# Fitting a nanobody to the helical face of an excisionase family protein

How does a binder grip a surface where greasy and polar groups sit side by side? Covering hydrophobic side chains releases ordered water, but covering a hydroxyl, a charge or an exposed backbone costs energy unless the binder supplies a partner. That is the problem posed by the helices and adjoining loop of this target, an excisionase family DNA binding protein from Pseudonocardiaceae.

The target sequence: MSLEVLNNSIRDDRVEPEDEPCRTDLPRPIVLTVKEACQVLRISRWTLYDLIRARAIETITIGRSRRIPVSSVSKYIERRLAEDLQ

The starting nanobody: QVQLQESGGGLVQAGGSLRLSCAASGHTASSNYDGWFRQAPGKEREFVGAIIVVVEFTSYADSVKDRFTISRDNAKNTVYLEMNNLKPEDTAVYYCAALLSRVDPNGEARFYSYWGQGTQVTVSS

Structure prediction before any mutation:
């Protein structure tokens, strides 16, 4: 449900098997992998890490894995839109 | 060049409902992010809600949560804001916005923001 739903909207290279989204009954994803965040924003990993290093996008770490909350992506975009009004 | 046009604004009584539309023209690709903002007289423009269609994510300002719903019709390239149980404090000019990102050959992101001209919503007692 999670990754299969995304295939209709995002190109998926299928490099990794799906994460085990045991909570498929929830209405929306909470966090994204680095790959998923790049796909949502349509940017390179290089650019995403630049944004993370600049603290433009907040992330969390679970073990050795970086995850990007969807809310962080949304807030970054919200701020970019507000700045462009100027 | 993407152009956004809001429609559906007008005068409505408190407790009423209104549906705003934001039609995009000038390209056929879906935006990465579609947002609604509003600005009341004498106030700063404020966030109302947003949708990121590709991950089926919506978010709303606390003041409109549970009363407003954002949806998108990809075939019509149109974003909707369904506003229910309207209050006089919802009176404002409502703007839709879209953000597109493109990556150049060097991997550099280039972001393009687009805004509509705004549509007035007036909620009377």
């Amino acid at each position: 449900m999670s990754l299969e739903v995304l295939n209709n909207s995002i190109r998926d290279d299928r490099v990794e098997p799906e994460d085990e989204p045991c909570r498929t009954d929830l209405p929306r994803p909470i966090v994204l992998t680095v790959k998923e965040a790049c796909q949502v924003l349509r940017i390179s990993r290089w650019t995403l890490y630049d944004l993370i290093r600049a603290r433009a996008i907040e992330t969390i770490t679970i073990g050795r894995s970086r995850r990007i909350p969807v809310s962080s992506v949304s807030k970054y975009i919200e701020r970019r839109l507000a700045e462009d009004l100027q | 060049q993407v152009q956004l046009q809001e429609s559906g604004g007008g005068l409505v009584q408190a407790g009423g409902s209104l549906r705003l539309s934001c039609a995009a023209s000038g390209h056929t690709a879906s935006s990465n992010y579609d947002g609604w903002f509003r600005q009341a007289p004498g106030k700063e423009r404020e966030f109302v809600g947003a949708i990121i269609v590709v991950v089926e994510f919506t978010s709303y300002a606390d003041s409109v949560k549970d009363r407003f719903t954002i949806s998108r019709d990809n075939a019509k390239n149109t974003v909707y804001l369904e506003m229910n149980n309207l209050k006089p404090e919802d009176t404002a000019v409502y703007y839709c916005a879209a953000l597109l990102s493109r990556v150049d050959p060097n991997g550099e992101a280039r972001f393009y923001s687009y805004w509509g001209q705004g549509t007035q919503v007036t909620v009377s007692s």

All structures here are computer predictions, and each outcome comes from assessing a modelled interface, not from an experiment. Residues are numbered sequentially along each chain, without an antibody numbering scheme. Mutations are always in the binder, and each trial is compared with the parent, the best design up to that point. The first parent is the starting nanobody, which the model cannot place on the target with confidence.

## A to V at position 50, S to T at 101, F to Q at 111

What do one mutation in CDR2 and two in CDR3 do to the starting design?

Predicted binding is essentially unchanged, and the parent stays. Two side chains gain a branch and an aromatic ring becomes an amide, but neither design settles into a reliable pose, so there are no contacts to interpret.

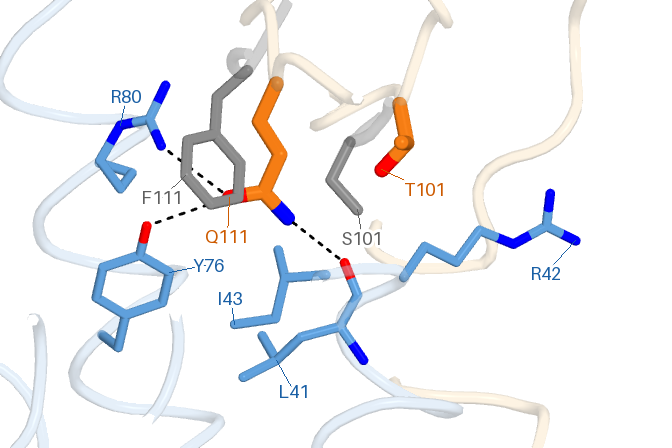
F to Q at position 111 and S to T at 101 near target L41, R42, I43, Y76 and R80, with old side chains gray, new ones orange and target residues blue. Each close-up shows one of several predicted models, with close polar atoms joined by dashes; the description keeps to bonds found in a majority of the models.

## A to E at position 29, A to D at 109

What happens when an alanine in CDR1 and another in CDR3 become acidic?

The pair is predicted to stabilize the complex greatly, and this design becomes the parent. A definite pose appears. Binder D109 lies against target I43 and T47 and hydrogen bonds to S44, including its backbone, and to T47. Binder E29 only grazes target R42. A carboxylate suits a cluster of hydroxyl and backbone donors, so D109 looks the likelier contributor, although neither mutation is tested alone.

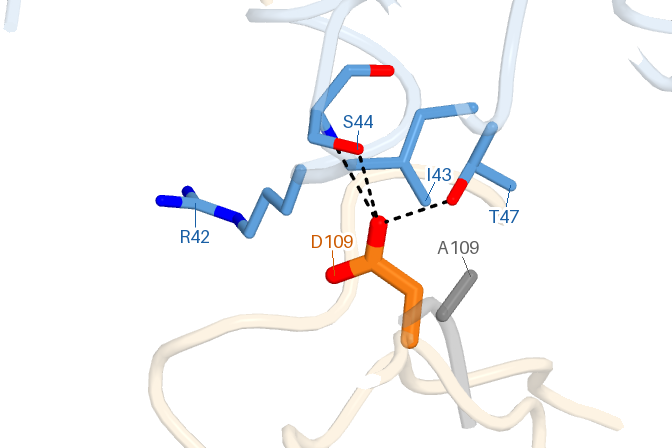
A to D at position 109, with target R42, I43, S44 and T47.

## V to T at position 55

How does a hydroxyl in place of a methyl fare in CDR2?

The calculation strongly disfavors it. Binder V55 rests on target V70, whereas T55 only brushes V40 and V70. Binder L99 also loses target R80, while binder N32 gains contacts with L41 and R42. A more polar side chain may sit less well against these valines in this parent, but the contacts hardly explain so large a drop.

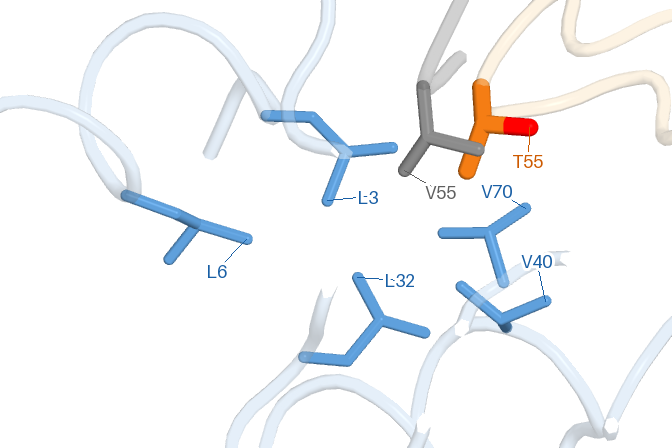
V to T at position 55, with target L32, V40 and V70.

## S to Y at position 30, Y to R at 33, D to Y at 109

What follows from two new tyrosines and an arginine across CDR1 and CDR3?

The variant is far less likely to bind, by the model, and has no dependable pose. In the parent, the backbone of binder S30 hydrogen bonds to target R42, Y33 covers target S74, I77 and L81, and D109 bonds to S44 and T47. Losing the carboxylate or putting a charge on the hydrophobic patch could each be costly, and the trial cannot separate them.

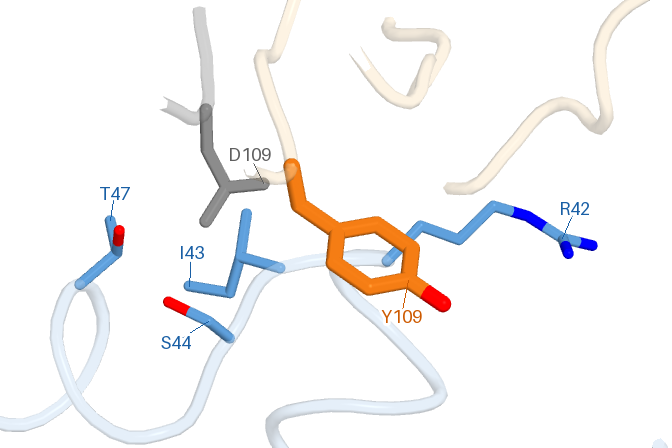
D to Y at position 109, overlaid on the parent's pose, with target R42, I43, S44 and T47.

## F to V at position 57

What if a CDR2 aromatic gives way to a small branched side chain?

Predicted binding is sharply reduced. Binder F57 spans target V70, S71 and S74, but V57 reaches only V70. The pose shifts, with binder I52 moving from target S74 to V73 and binder V55 leaving V70. Valine seems too short to cover the stretch of helix that the ring lies across.

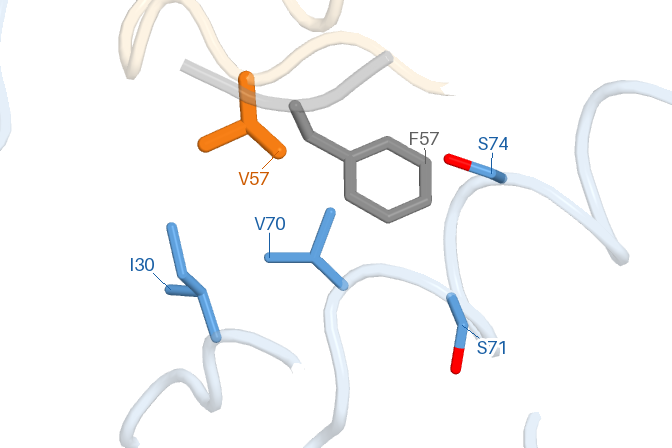
F to V at position 57, with target V70, S71 and S74.

## F to L at position 57, L to I at 99

How does the model treat two swaps that keep CDR2 and CDR3 hydrophobic?

Together they are predicted to destabilize the complex severely, and no reliable pose remains. In the parent, binder F57 covers target V70, S71 and S74, and L99 meets I77, R80 and L81. Leucine lacks the flat ring, and isoleucine branches closer to the backbone, so shape may matter as much as greasiness.

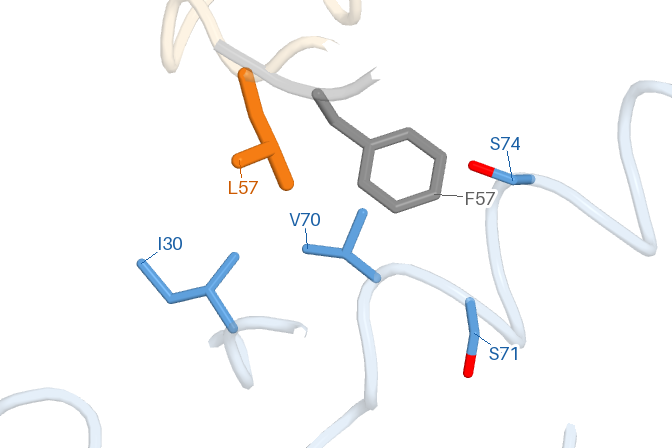
F to L at position 57, with target V70, S71 and S74.

## F to L at position 57, S to P at 59, L to R at 99

And if that leucine comes with a proline in CDR2 and an arginine in CDR3?

This combination is heavily disfavored by the calculation, which finds no convincing pose. Binder S59 only skims target S74 in the parent, but proline could distort its strand. Arginine at 99 would bring a positive charge toward target R80. Either might add to the loss of the ring at 57.

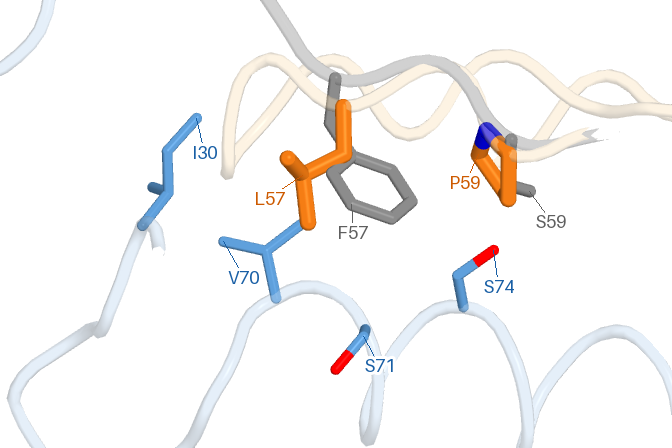
F to L at position 57 and S to P at 59, overlaid on the parent's pose, with target V70, S71 and S74.

## Y to L at position 33

What does leucine do in place of this CDR1 tyrosine?

Predicted binding falls steeply. Binder Y33 touches target S74, I77 and L81, while L33 keeps only I77. Binder F37 also loses target E78, and V55 loses V70. The longer tyrosine probably bridges successive helical turns that leucine cannot span.

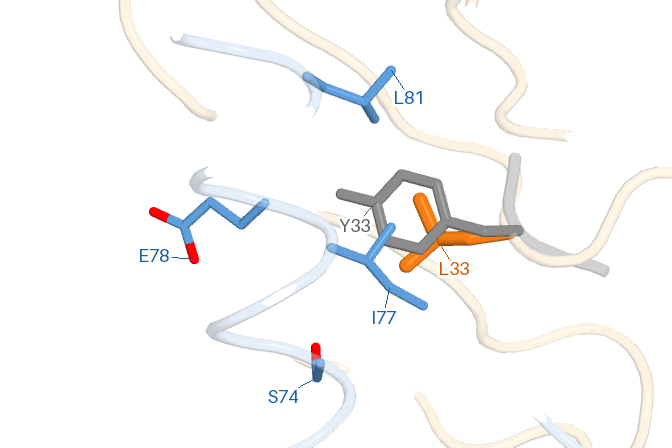
Y to L at position 33, with target S74, I77, E78 and L81.

## Y to R at position 33, V to D at 55, F to L at 57

What comes of two new charges and a leucine in CDR1 and CDR2?

By the model, binding becomes much less likely, and the pose is undefined. Binder R33 and D55 replace residues that lie on target I77 and V70, respectively, where a charge would be expensive to bury. The ring at 57 goes too, so no single cause can be assigned.

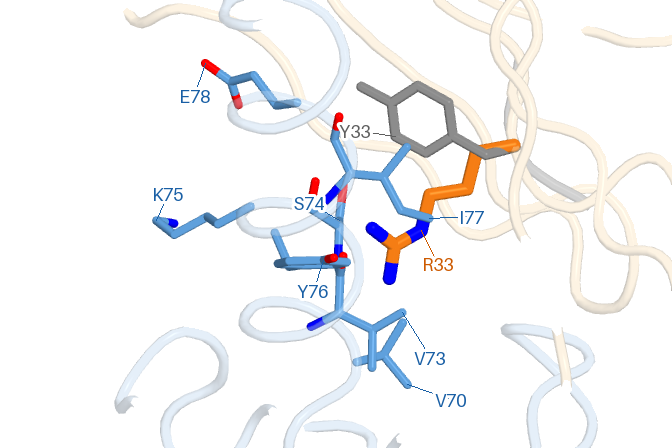
Y to R at position 33, overlaid on the parent's pose, with target V73, S74, I77 and E78.

## Y to F at position 33, F to L at 57, F to I at 111

How does the design respond when an aromatic residue changes in each CDR?

Predicted binding is greatly reduced, with no trustworthy pose. Besides its contacts at 33 and 57, the parent sets binder F111 against target L41, I43 and Y76, a hydrophobic patch that isoleucine may fill less well. With two rings removed at once, the result says little about the hydroxyl of Y33.

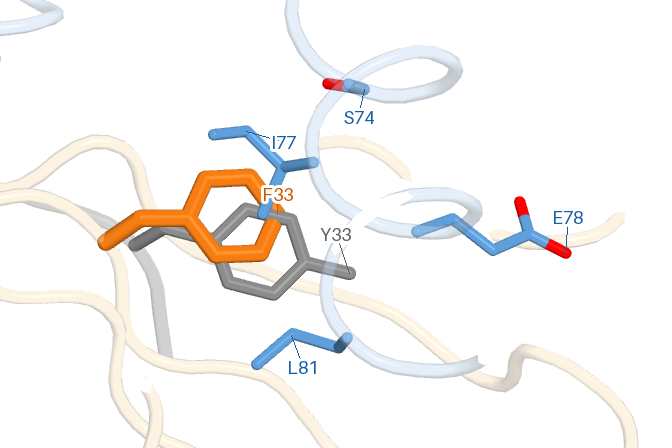
Y to F at position 33, with target S74, I77, E78 and L81.

## F to L at position 57

What does this CDR2 mutation do by itself?

It is predicted to destabilize the complex substantially. Binder L57 makes no lasting target contact, giving up V70, S71 and S74. The pose shifts, binder I52 trades target S74 for V40, and binder N32 exchanges its hydrogen bonds to V40 and R42 for one to the L41 backbone. This mutation alone could account for the earlier losses that include it, so those trials say little against its companions.

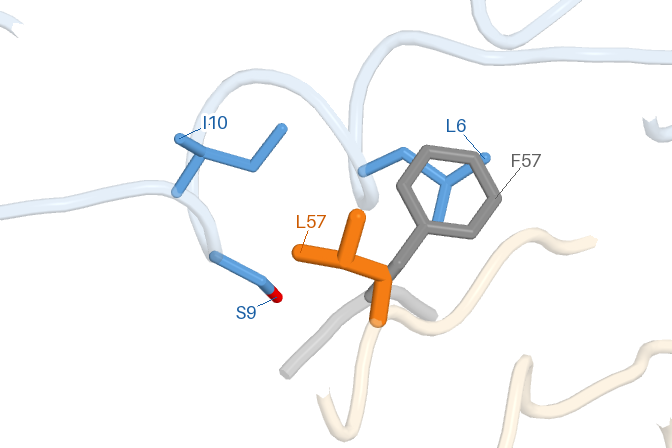
F to L at position 57, with the parent overlaid on the variant's pose and target L6, S9 and I10 drawn.

## I to V at position 52, A to V at 98, S to N at 113

What is the effect of three modest size changes in CDR2 and CDR3?

The calculation disfavors them by a wide margin. Binder V52 keeps target S74 and adds V70, and position 98 still only grazes L81. Binder N113 lies against L81 and D84 but lacks the hydrogen bond that S113 makes to D84. Binder L99 loses target L81 and F37 loses E78. Packing along this helix may be disturbed, though the mixed changes give no clear explanation.

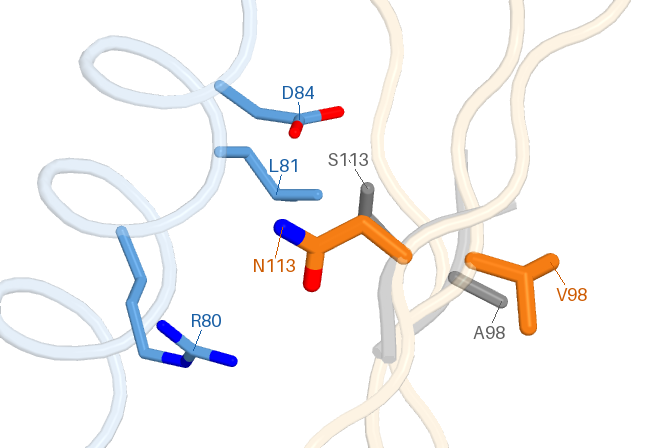
S to N at position 113 and A to V at 98, with target R80, L81 and D84.

## Y to A at position 33, S to P at 113

What about an alanine in CDR1 with a proline in CDR3?

The variant is much less likely to bind, according to the model. Binder A33 retains target I77 but loses S74 and L81, just as leucine does. P113 still touches target D84, without a hydrogen bond. The resemblance to the leucine trial points toward the missing tyrosine, but proline's share is unknown.

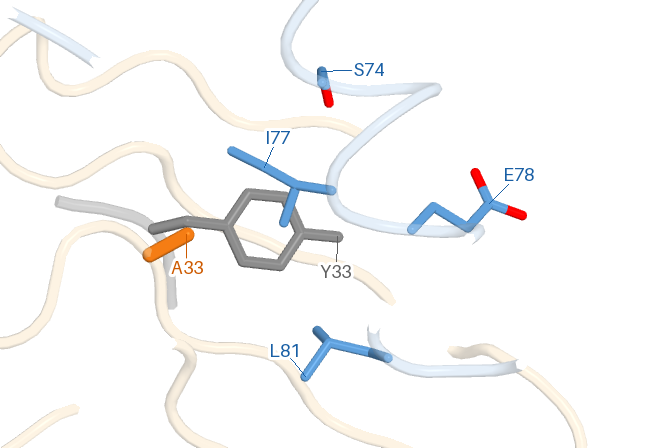
Y to A at position 33, with target S74, I77, E78 and L81.

## I to L at position 52, F to Y at 57, L to F at 99

What do an isomer swap and a hydroxyl in CDR2 do alongside a ring in CDR3?

Predicted binding is improved, and all three mutations pass into the new parent. Binder L52 moves from target S74 to the more hydrophobic V40 and V73. Y57 preserves the ring's contacts with V70, S71 and S74, and F99 holds I77 and R80 but not L81. Elsewhere, binder V103 gains target I43 and S101 loses its bond to the R42 backbone. Better matching of nonpolar surfaces is a plausible reason, though the credit belongs to the set.

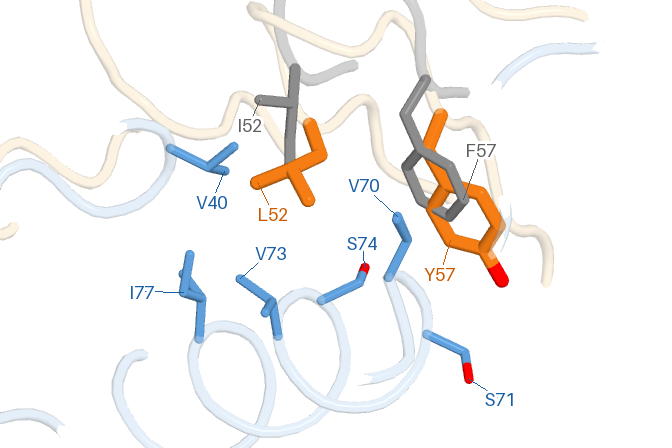
F to Y at position 57 and I to L at 52, with target V40, V70, S71, V73 and S74.

## N to V at position 32

What happens when a CDR1 amide becomes a hydrocarbon?

The mutation is predicted to stabilize the complex and is carried forward. Binder N32 hydrogen bonds to target R42 and to the backbone of V40 and L41, whereas V32 simply nestles against L41 and R42. Binder V54 and V55 also gain contact with target V40. The asparagine's bonds may barely repay the cost of shedding its water, while valine buries nonpolar surface without that penalty.

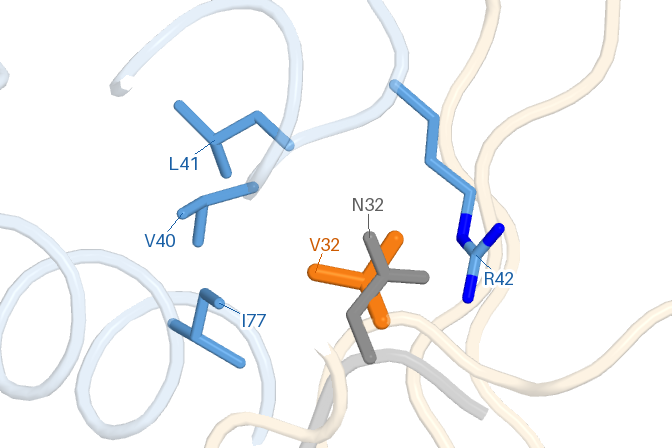
N to V at position 32, with target V40, L41, R42 and I77.

## S to I at position 31, V to T at 55, S to P at 113

How do a CDR1 isoleucine and two previously tried mutations fare in this parent?

The calculation favors the set, which becomes the parent. Binder I31 has no persistent target contact, losing the backbone bond of S31 to R42. T55 rests on target V70 where V55 met V40. P113 lies against target D84, which now hydrogen bonds to binder W115 instead of S113. Binder S59 gains a bond to target S74, and F99 reaches L81.

Both T55 and P113 appear in disfavored variants of an earlier parent. Their effects may depend on their neighbors, or I31 may offset them, and this trial cannot tell which.

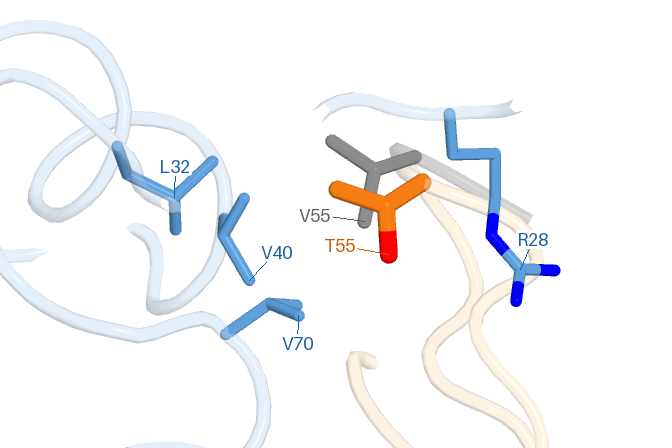
V to T at position 55, with target R28, L32, V40 and V70.

## V to G at position 32, V to A at 54, Y to F at 57

What results from trimming one side chain in CDR1 and two in CDR2?

Predicted binding drops drastically, no firm pose survives, and the parent is kept. In that parent, binder V32 meets target L41 and R42, V54 meets V40, and Y57 covers V70, S71 and S74. Phenylalanine makes those same contacts in an earlier parent, so the shortened valines are the likelier cause, though neither is tested alone.

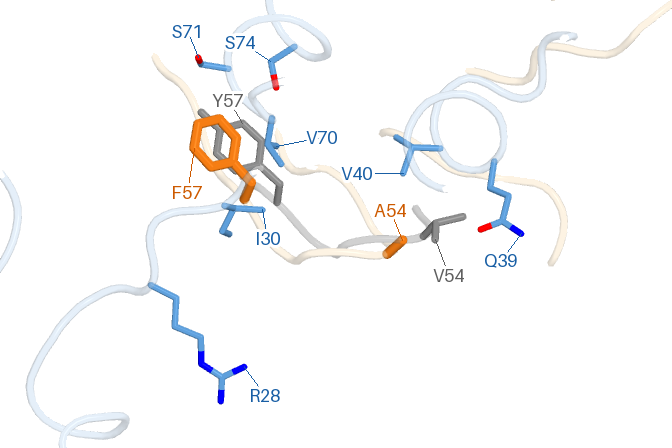
Y to F at position 57 and V to A at 54, with target V40, V70, S71 and S74.

## The resulting design

The best design overall is the one that adds I31, T55 and P113. It also carries E29, D109, L52, Y57, F99 and V32 from earlier parents. It has a confidently modelled interface and is predicted to bind far better than the starting nanobody.

Its sequence: QVQLQESGGGLVQAGGSLRLSCAASGHTESIVYDGWFRQAPGKEREFVGAILVVTEYTSYADSVKDRFTISRDNAKNTVYLEMNNLKPEDTAVYYCAAFLSRVDPNGEDRFYPYWGQGTQVTVSS

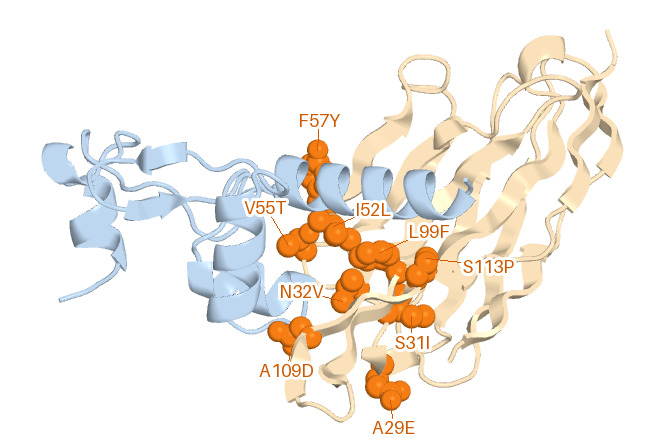
The whole final complex, with the target pale blue, the binder pale orange and side chains that differ from the start as orange spheres.

## What does this target want from a binder?

The predictions favor broad aromatic cover along the target helix from V70 to L85. The clearest evidence is for binder Y33, over S74, I77 and L81, and for a ring at binder position 57, over V70, S71 and S74. Binder F99 and framework residues F37, R45, F47 and W115 extend that cover, although their individual contributions are untested.

Around target V40, L41 and I43, the favored design presents nonpolar side chains at binder positions 32, 52, 54 and 111, with valine preferred to asparagine at 32. Its polar contacts are well matched: binder D109 with target S44 and T47, S101 with the L41 and R42 backbone, S59 with S74, and W115 with D84.

The calculations argue against smaller aliphatic residues at 33 and 57. Less directly, they discourage charges on the hydrophobic patches and trimming the valines at 32 and 54 together. Positions 55 and 113 give mixed results, so mutations there are best judged afresh in each parent.